Redesigning a minibinder against an ASCH domain protein

Target, an ASCH domain protein from Clostridia: MLHEMSLFSGPFEQIKSGGKTIEVRLNDSKRQKVHPGDVIRFFKLPERREILLVRVVGRCEFASFAELYATAPPAAFGGTSAEQLLAETYEIYTPEQERQYGALGLQITLLPPA

Starting design, a minibinder of 63 residues: QSFIEAVARFAEFLKKNPPFFPRYILALYRFLKRALRRATGEERRPIEKLIEQFRQIFRELID

Here is the predicted structure of the unmutated complex.
Amino acid sequence: MLHEMSLFSGPFEQIKSGGKTIEVRLNDSKRQKVHPGDVIRFFKLPERREILLVRVVGRCEFASFAELYATAPPAAFGGTSAEQLLAETYEIYTPEQERQYGALGLQITLLPPA
Amino acid sequence: QSFIEAVARFAEFLKKNPPFFPRYILALYRFLKRALRRATGEERRPIEKLIEQFRQIFRELID
């Protein structure tokens, strides 16, 4: 299955470089359709001209983003600390959404040609 | 007040015209967060509403 999502340029470049191996999302209805073995096409914001193809190699659900960020070194998420990652996450999602849907970690690997 | 009103109109524009330069949107969002920390009384609710509108924009951008 192919899924399409967009990324801000920072996270996009971190996936491209190989540093960020886990994508973090709210586990909303669209993300609930993503399973191990699936492919994601990421578009680089703002122009959506540059893309990356990744394969989902793992999927983990958590009640909170704090629990998710405790599972791996911050670098795997593209961050420098759990505190920085959590603060940035709440710039996008609300605690109410977190309670309603939960947090999702998608372990990803780049597909050639990237 | 007039700055807050201008930001509100800009946020409505962005809902109809997804941002070409999200970097400026993040800077404005962070400015609103600082403004909220200094705001008292009746000034807080309009700023809080704007912050949530920007979060919705961010969610739509990365969808």
């Amino acid at each position: 299955m192919l899924h399409e999502m967009s990324l801000f340029s920072g996270p996009f470049e971190q996936i491209k470089s190989g540093g960020k191996t886990i994508e973090v999302r709210l586990n909303d209805s669209k993300r609930q359709k993503v399973h191990p073995g699936d492919v994601i096409r990421f578009f680089k914001l703002p122009e959506r001209r540059e893309i990356l193809l990744v394969r989902v190699v793992g999927r983990c659900e958590f009640a909170s983003f704090a629990e998710l960020y405790a599972t791996a070194p911050p670098a795997a998420f593209g961050g420098t600390s759990a505190e920085q990652l959590l603060a940035e996450t709440y710039e996008i999602y609300t605690p109410e959404q977190e309670r309603q849907y939960g947090a999702l970690g998608l372990q990803i690997t780049l597909l050639p040609p990237a | 007040q007039s700055f807050i009103e201008a930001v509100a109109r800009f946020a409505e524009f962005l809902k109809k015209n997804p941002p070409f330069f999200p970097r400026y949107i993040l800077a404005l969002y962070r400015f609103l967060k600082r403004a909220l920390r200094r705001a008292t009384g009746e000034e807080r609710r309009p700023i809080e509403k704007l912050i949530e509108q920007f979060r919705q924009i961010f969610r739509e951008l990365i969808d």

The site on the target combines the nonpolar side chains of Phe8 and Ile92 with acidic Glu91 and basic Arg25, Lys30, Arg31 and Arg48. The starting binder meets it through its second and third helices and its C-terminal residue. All structures here are computed, and the effect of each substitution is judged from the modelled interface, not from measurement. Each trial alters the best design so far, the incumbent, and is compared with it.

1. R59E and L61F alter the third helix. Binder Arg59 hydrogen-bonds to the backbone of target Ile92 and lies against Ile92, Tyr93 and Gln97, while the backbone of binder Leu61 bonds to target Arg48. Predicted affinity decreases sharply, and the variant has no reliable placement. Charge reversal at 59 is a plausible cause, but the bulkier ring at 61 may contribute.

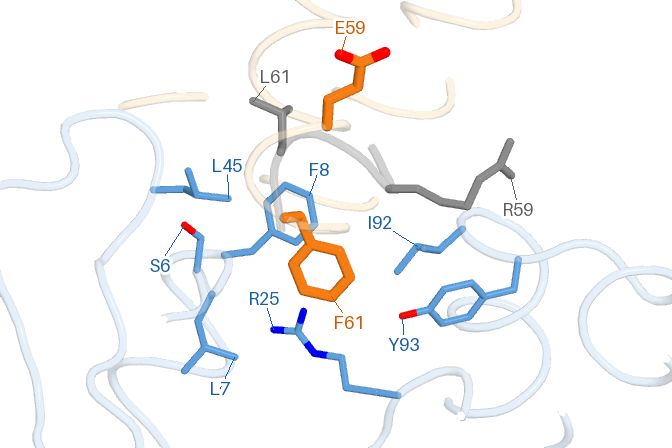
L61F and R59E, with old side chains in gray, new ones in orange, and target residues including Phe8, Leu45 and Ile92 in blue. Only one of the repeated predictions is pictured each time, with dashes for its possible hydrogen bonds; the discussion ignores those that don't recur across predictions.

2. R55Q, R59Y and I62L come together. Besides Arg59, they replace binder Arg55, which bonds to the target's Tyr90 backbone and touches Glu91, and binder Ile62, which nestles among target Phe8, Arg25 and Ile92. Predicted affinity is essentially unchanged, and the incumbent stays. Gln55 keeps the backbone bond, Tyr59 finds a hydrogen bond to target Asp28, and Leu62 still meets Phe8 and Ile92, so gains and losses may balance.

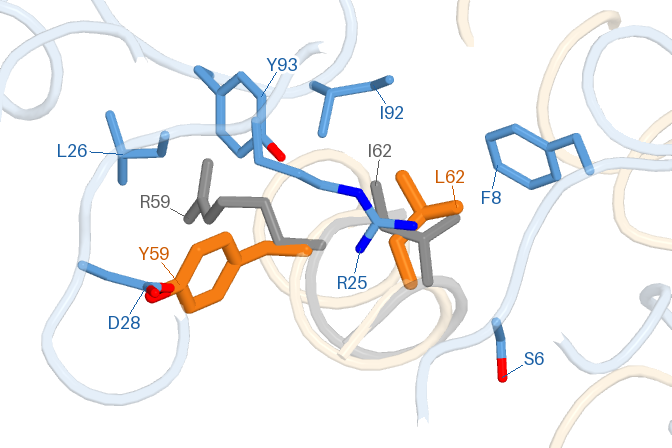
I62L and R59Y with target Phe8, Arg25, Asp28, Ile92 and Tyr93.

3. E52Q and D63T neutralize binder Glu52, which only grazes target Thr94, and binder Asp63, which forms salt bridges with target Lys30 and Arg31. The modelled interface deteriorates severely, leaving no dependable pose. Loss of the salt bridges is a reasonable suspect, although neither substitution is tested alone.

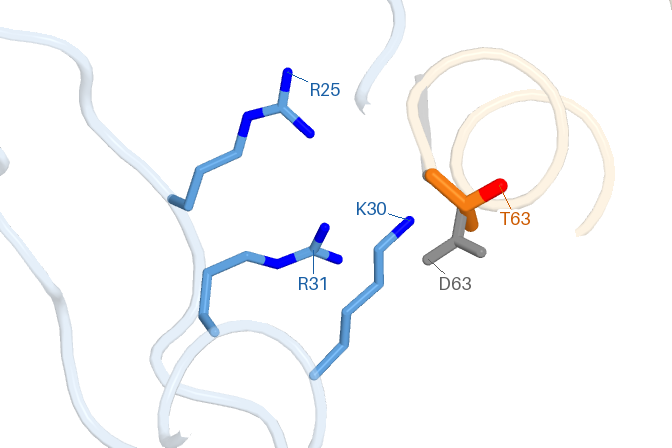
D63T with target Arg25, Lys30 and Arg31.

4. L26H and Y29F change the binder's second helix, where Leu26 has no lasting contact with the target and Tyr29 rests against target Glu91. Predicted affinity increases, and both substitutions enter the incumbent. His26 now touches and hydrogen-bonds to Glu91, while Phe29 preserves the ring contact. Giving the carboxylate a polar partner probably helps, but the gain belongs to the pair.

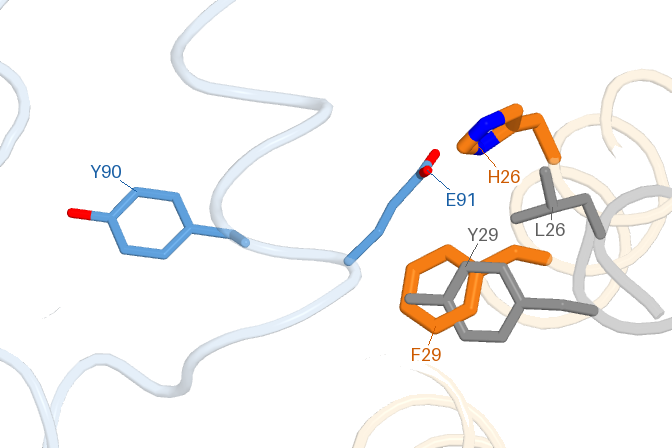
Y29F and L26H with target Tyr90 and Glu91.

5. E52Q is paired with I62Y. Binder Glu52 lies at the margin, whereas Ile62 fits among target Phe8, Arg25 and Ile92 and uses its backbone to bond to target Ser6 and Arg25. Predicted affinity decreases, and the binder's position becomes uncertain. Tyrosine may be too large or too polar for this space, though its effect is not isolated.

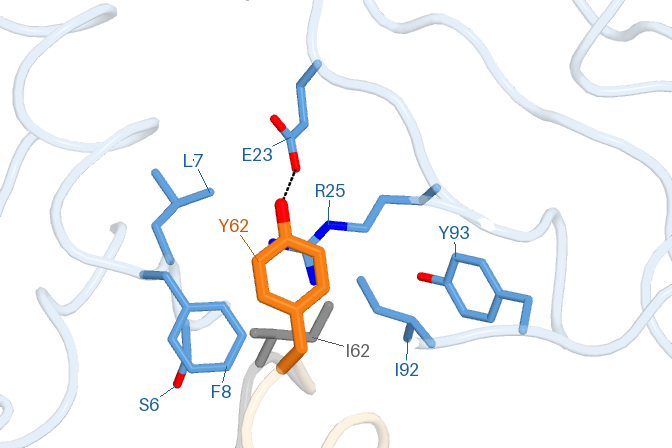
I62Y with target Ser6, Phe8, Arg25 and Ile92.

6. I25R replaces binder Ile25, a second-helix residue with no consistent target contact. The modelled interface improves, and the variant becomes the incumbent. The new arginine lies against target Phe8 and forms a salt bridge with target Glu91. It seems to suit this mixed surface because its long side chain offers both packing area and a positive tip.

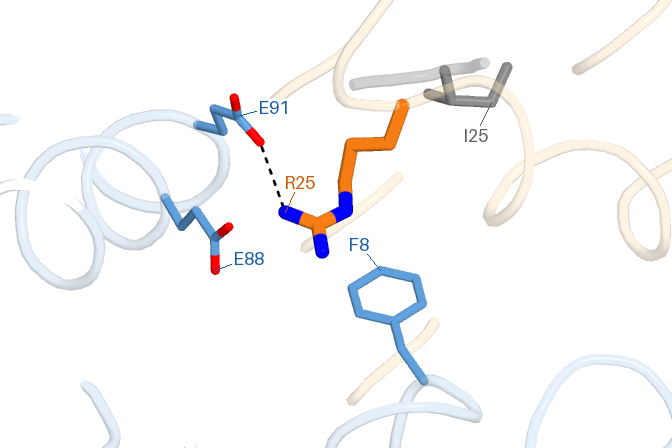
I25R with target Phe8, Glu88 and Glu91.

7. R59Y is made alone. In the incumbent, Arg59 runs along target Ile92, Tyr93 and Gln97, hydrogen-bonding to Gln97 and the Ile92 backbone. Predicted affinity holds about level, so arginine stays. Tyrosine keeps the Tyr93 contact and bonds to target Asp28, which may compensate for the interactions it gives up.

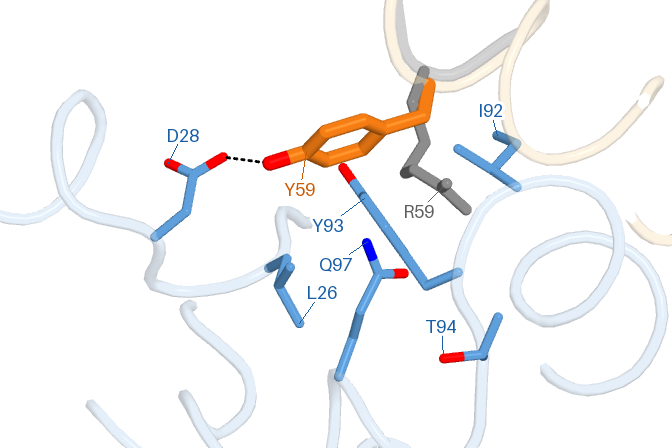
R59Y with target Asp28, Ile92, Tyr93 and Gln97.

8. E52S, R59H and L61D change the binder residues that respectively brush target Thr94, lie along target Ile92 and Tyr93, and make a backbone bond to target Arg48. A large decrease in predicted affinity follows, with no trustworthy pose. Histidine may lack the reach of arginine or tyrosine at 59, but the other substitutions could also be responsible.

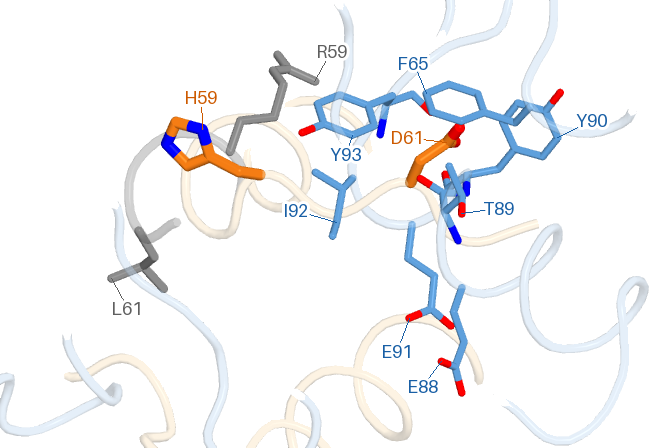
R59H and L61D, with the variant laid onto the earlier design's pose and target residues including Glu91, Ile92 and Tyr93.

9. P18A, E52F and R59E are combined. Binder Pro18 has no persistent target contact and Glu52 has very little, while Arg59 engages target Ile92, Tyr93 and Gln97. The modelled interface deteriorates greatly, and the binder cannot be placed with confidence. Both variants carrying Glu59 have fared badly, suggesting that an acid is unwelcome here, perhaps because target Asp28 is within reach. Neither isolates it.

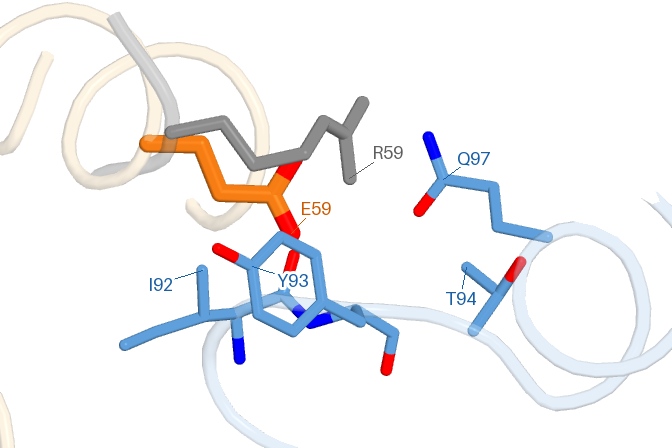
R59E, with the variant laid onto the earlier design's pose beside target Ile92, Tyr93, Thr94 and Gln97.

10. F29N and E52Q replace the binder's ring against target Glu91 and its acid near target Thr94. Predicted affinity scarcely moves, and neither substitution is kept. Asn29 touches and hydrogen-bonds to Glu91, Gln52 remains marginal, and binder Arg59 trades its Ile92 contacts for a salt bridge with target Asp28. Position 29 apparently need not be aromatic. The tolerance of E52Q here also points toward D63T and I62Y as the likelier causes in trials 3 and 5.

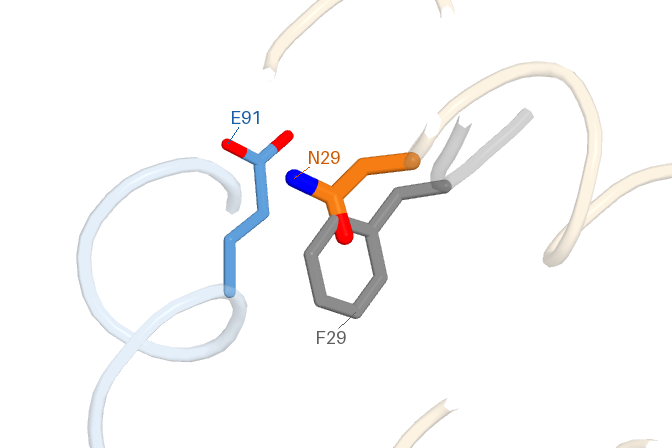
F29N with target Glu91.

11. L61E and D63N move a negative charge along the binder's C-terminal end. Leu61 bonds to target Arg48 through its backbone, and Asp63 pairs with target Lys30 and Arg31 but sits near the like charge of target Asp28. Predicted affinity increases, giving a new incumbent. Glu61 adds a salt bridge with Arg48 and touches target Leu45, while Asn63 holds Lys30 and Arg31 through hydrogen bonds. Elsewhere, binder Phe20 gains contact with target Phe8 and Leu45, and binder His26 bonds to target Glu88. The new ion pair and relief of repulsion may both contribute.

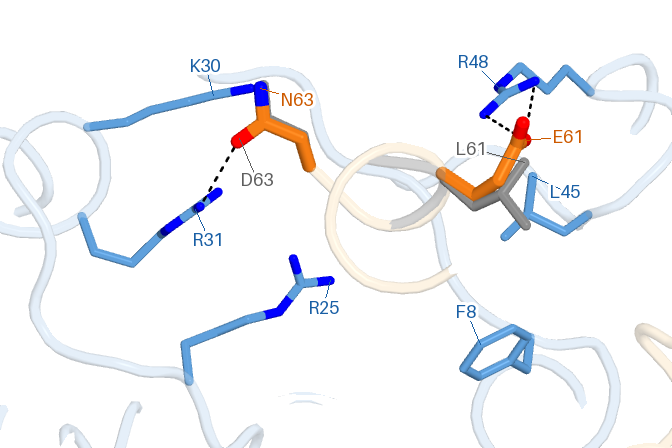
D63N and L61E with target Lys30, Arg31, Leu45 and Arg48.

12. R59Y and I62L replace the binder arginine bonded to target Ile92 and Gln97 and the isoleucine resting on target Phe8 and Arg25. The modelled interface deteriorates. Tyr59 bonds to target Asp28 and Leu62 meets target Leu7, Phe8 and Ile92, but binder Phe20 loses its hold on target Phe8, Leu45 and Pro46. That loss may help explain why a pair tolerated in trial 2 is costly here.

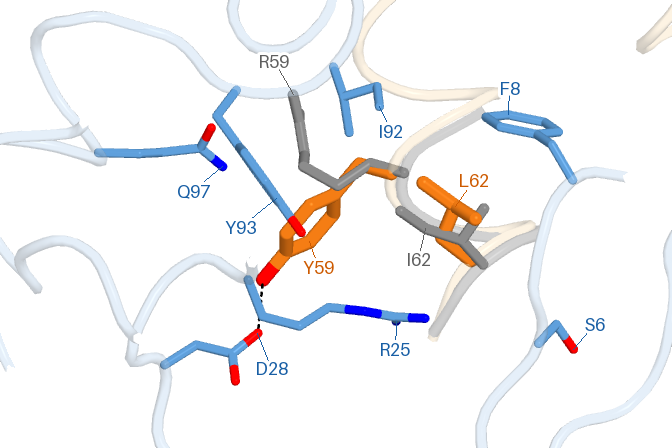
I62L and R59Y with target Phe8, Arg25, Asp28, Tyr93 and Gln97.

13. Y24R, R55Q and F58L span two binder helices. Tyr24 has no regular target contact, Arg55 bonds to the target's Tyr90 backbone and touches Glu91 and Ile92, and Phe58 lies against target Phe8 and Ile92. The modelled interface improves, and all three are carried forward. Gln55 keeps the backbone bond, Gln55 and Leu58 both touch Ile92, and binder Ile62 regains its own contact with Ile92. Arg24 finds no stable partner on the target. Smaller side chains may let the helix settle more snugly, but the contacts do not show which substitution matters.

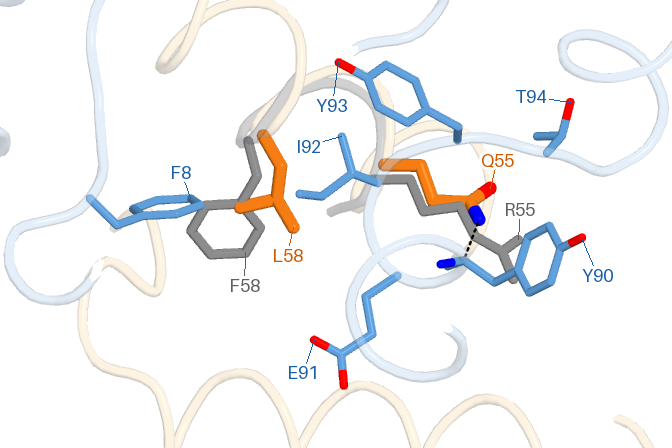
R55Q and F58L with target Phe8, Tyr90, Glu91 and Ile92.

14. R59Y and I62L are applied to the new incumbent, in which Arg59 still bonds to target Ile92 and Gln97, and Ile62 touches target Phe8, Arg25 and Ile92. Predicted affinity decreases steeply. Tyr59 again exchanges arginine's bonds for a bond to target Asp28, and the Leu62 side chain meets target Leu7 in place of Arg25. Similar changes accompany a neutral outcome in trial 2, so they do not explain the size of this loss.

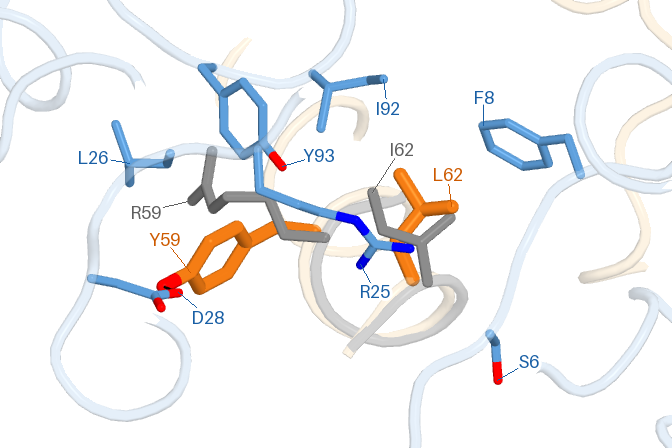
I62L and R59Y with target Phe8, Arg25, Leu26, Asp28 and Ile92.

15. F20L, F29Q and Q55E touch separate parts of the binder. Its loop residue Phe20 covers target Phe8, Leu45 and Pro46, Phe29 leans on target Glu91, and Gln55 bonds to the target's Tyr90 backbone. The modelled interface deteriorates drastically, and no credible pose emerges. Leucine may cover the nonpolar patch less well, and glutamate cannot donate a side-chain hydrogen bond as arginine and glutamine can, but the effects cannot be separated.

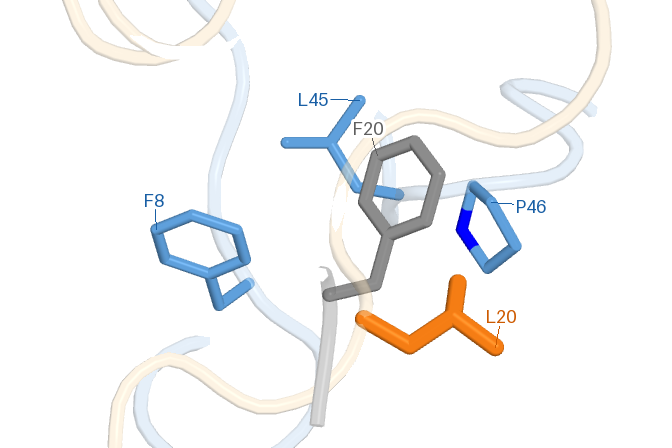
F20L with target Phe8, Leu45 and Pro46.

16. I62G removes the binder side chain lodged among target Phe8, Arg25 and Ile92. Predicted affinity decreases greatly, and the binding pose is no longer well defined. Glycine could in principle make the same backbone bonds, so the likely causes are lost nonpolar packing and greater flexibility at the end of the helix.

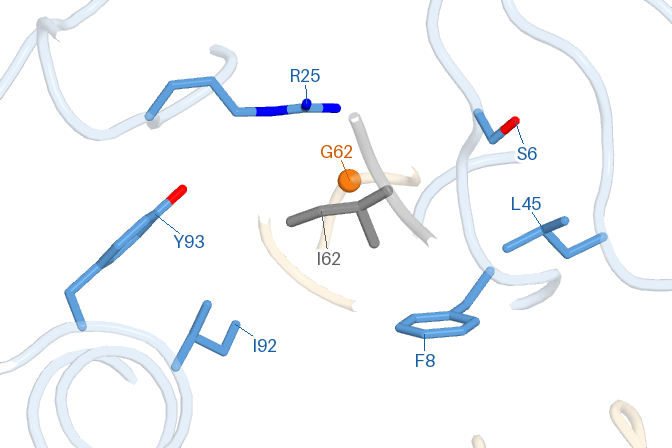
I62G with target Ser6, Phe8, Arg25 and Ile92.

17. I62L exchanges the same isoleucine, with its contacts to target Phe8, Arg25 and Ile92, for an isomer. Predicted affinity decreases, and the incumbent stands. Leucine retains the backbone bonds to target Ser6 and Arg25 and touches target Leu7, Phe8 and Ile92, but no longer rests against Arg25. Since size and polarity are nearly the same, the position of the branch probably matters.

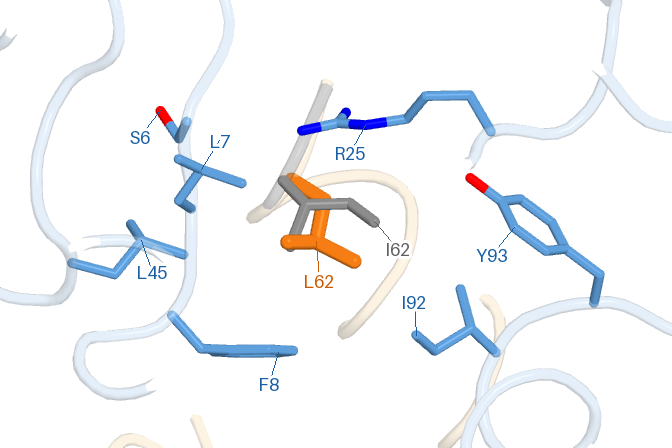
I62L with target Leu7, Phe8, Arg25 and Ile92.

The best design is the incumbent from trial 13, carrying Y24R, I25R, L26H, Y29F, R55Q, F58L, L61E and D63N. Its interface is confidently modelled, and its predicted affinity is far higher than that of the starting design.

Final sequence: QSFIEAVARFAEFLKKNPPFFPRRRHALFRFLKRALRRATGEERRPIEKLIEQFQQILREEIN

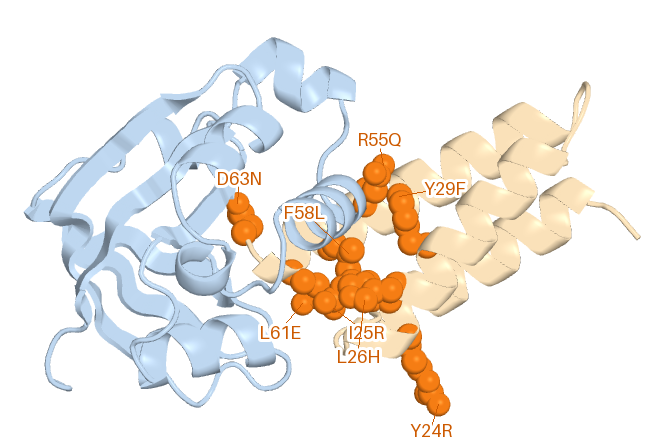
The whole final complex, with the target in pale blue, the binder in pale orange and side chains that differ from the start as orange spheres.

The predictions favor a binder that covers target Phe8 and Ile92 and complements the charges around them. The clearest evidence, from single substitutions, is for isoleucine at binder position 62 and for arginine at binder position 25, where it reaches both Phe8 and target Glu91. Binder Phe20 and Leu58 complete the nonpolar cover. Combined substitutions support histidine at 26 facing target Glu88 and Glu91, a hydrogen-bond donor such as glutamine at 55 for the target's Tyr90 backbone, glutamate at 61 for target Arg48, and neutral asparagine at 63 beside target Lys30 and Arg31. Arginine is the safest choice at 59, while positions 29 and 52 appear more permissive.

The predictions disfavor glycine at 62 and, in the final design, even leucine. With less certainty, they also disfavor tyrosine at 62, glutamate at 59 and threonine at 63. Tyrosine at 59 is tolerated alone in an earlier design, but its pairing with leucine at 62 is best avoided once the surrounding interface has been refined.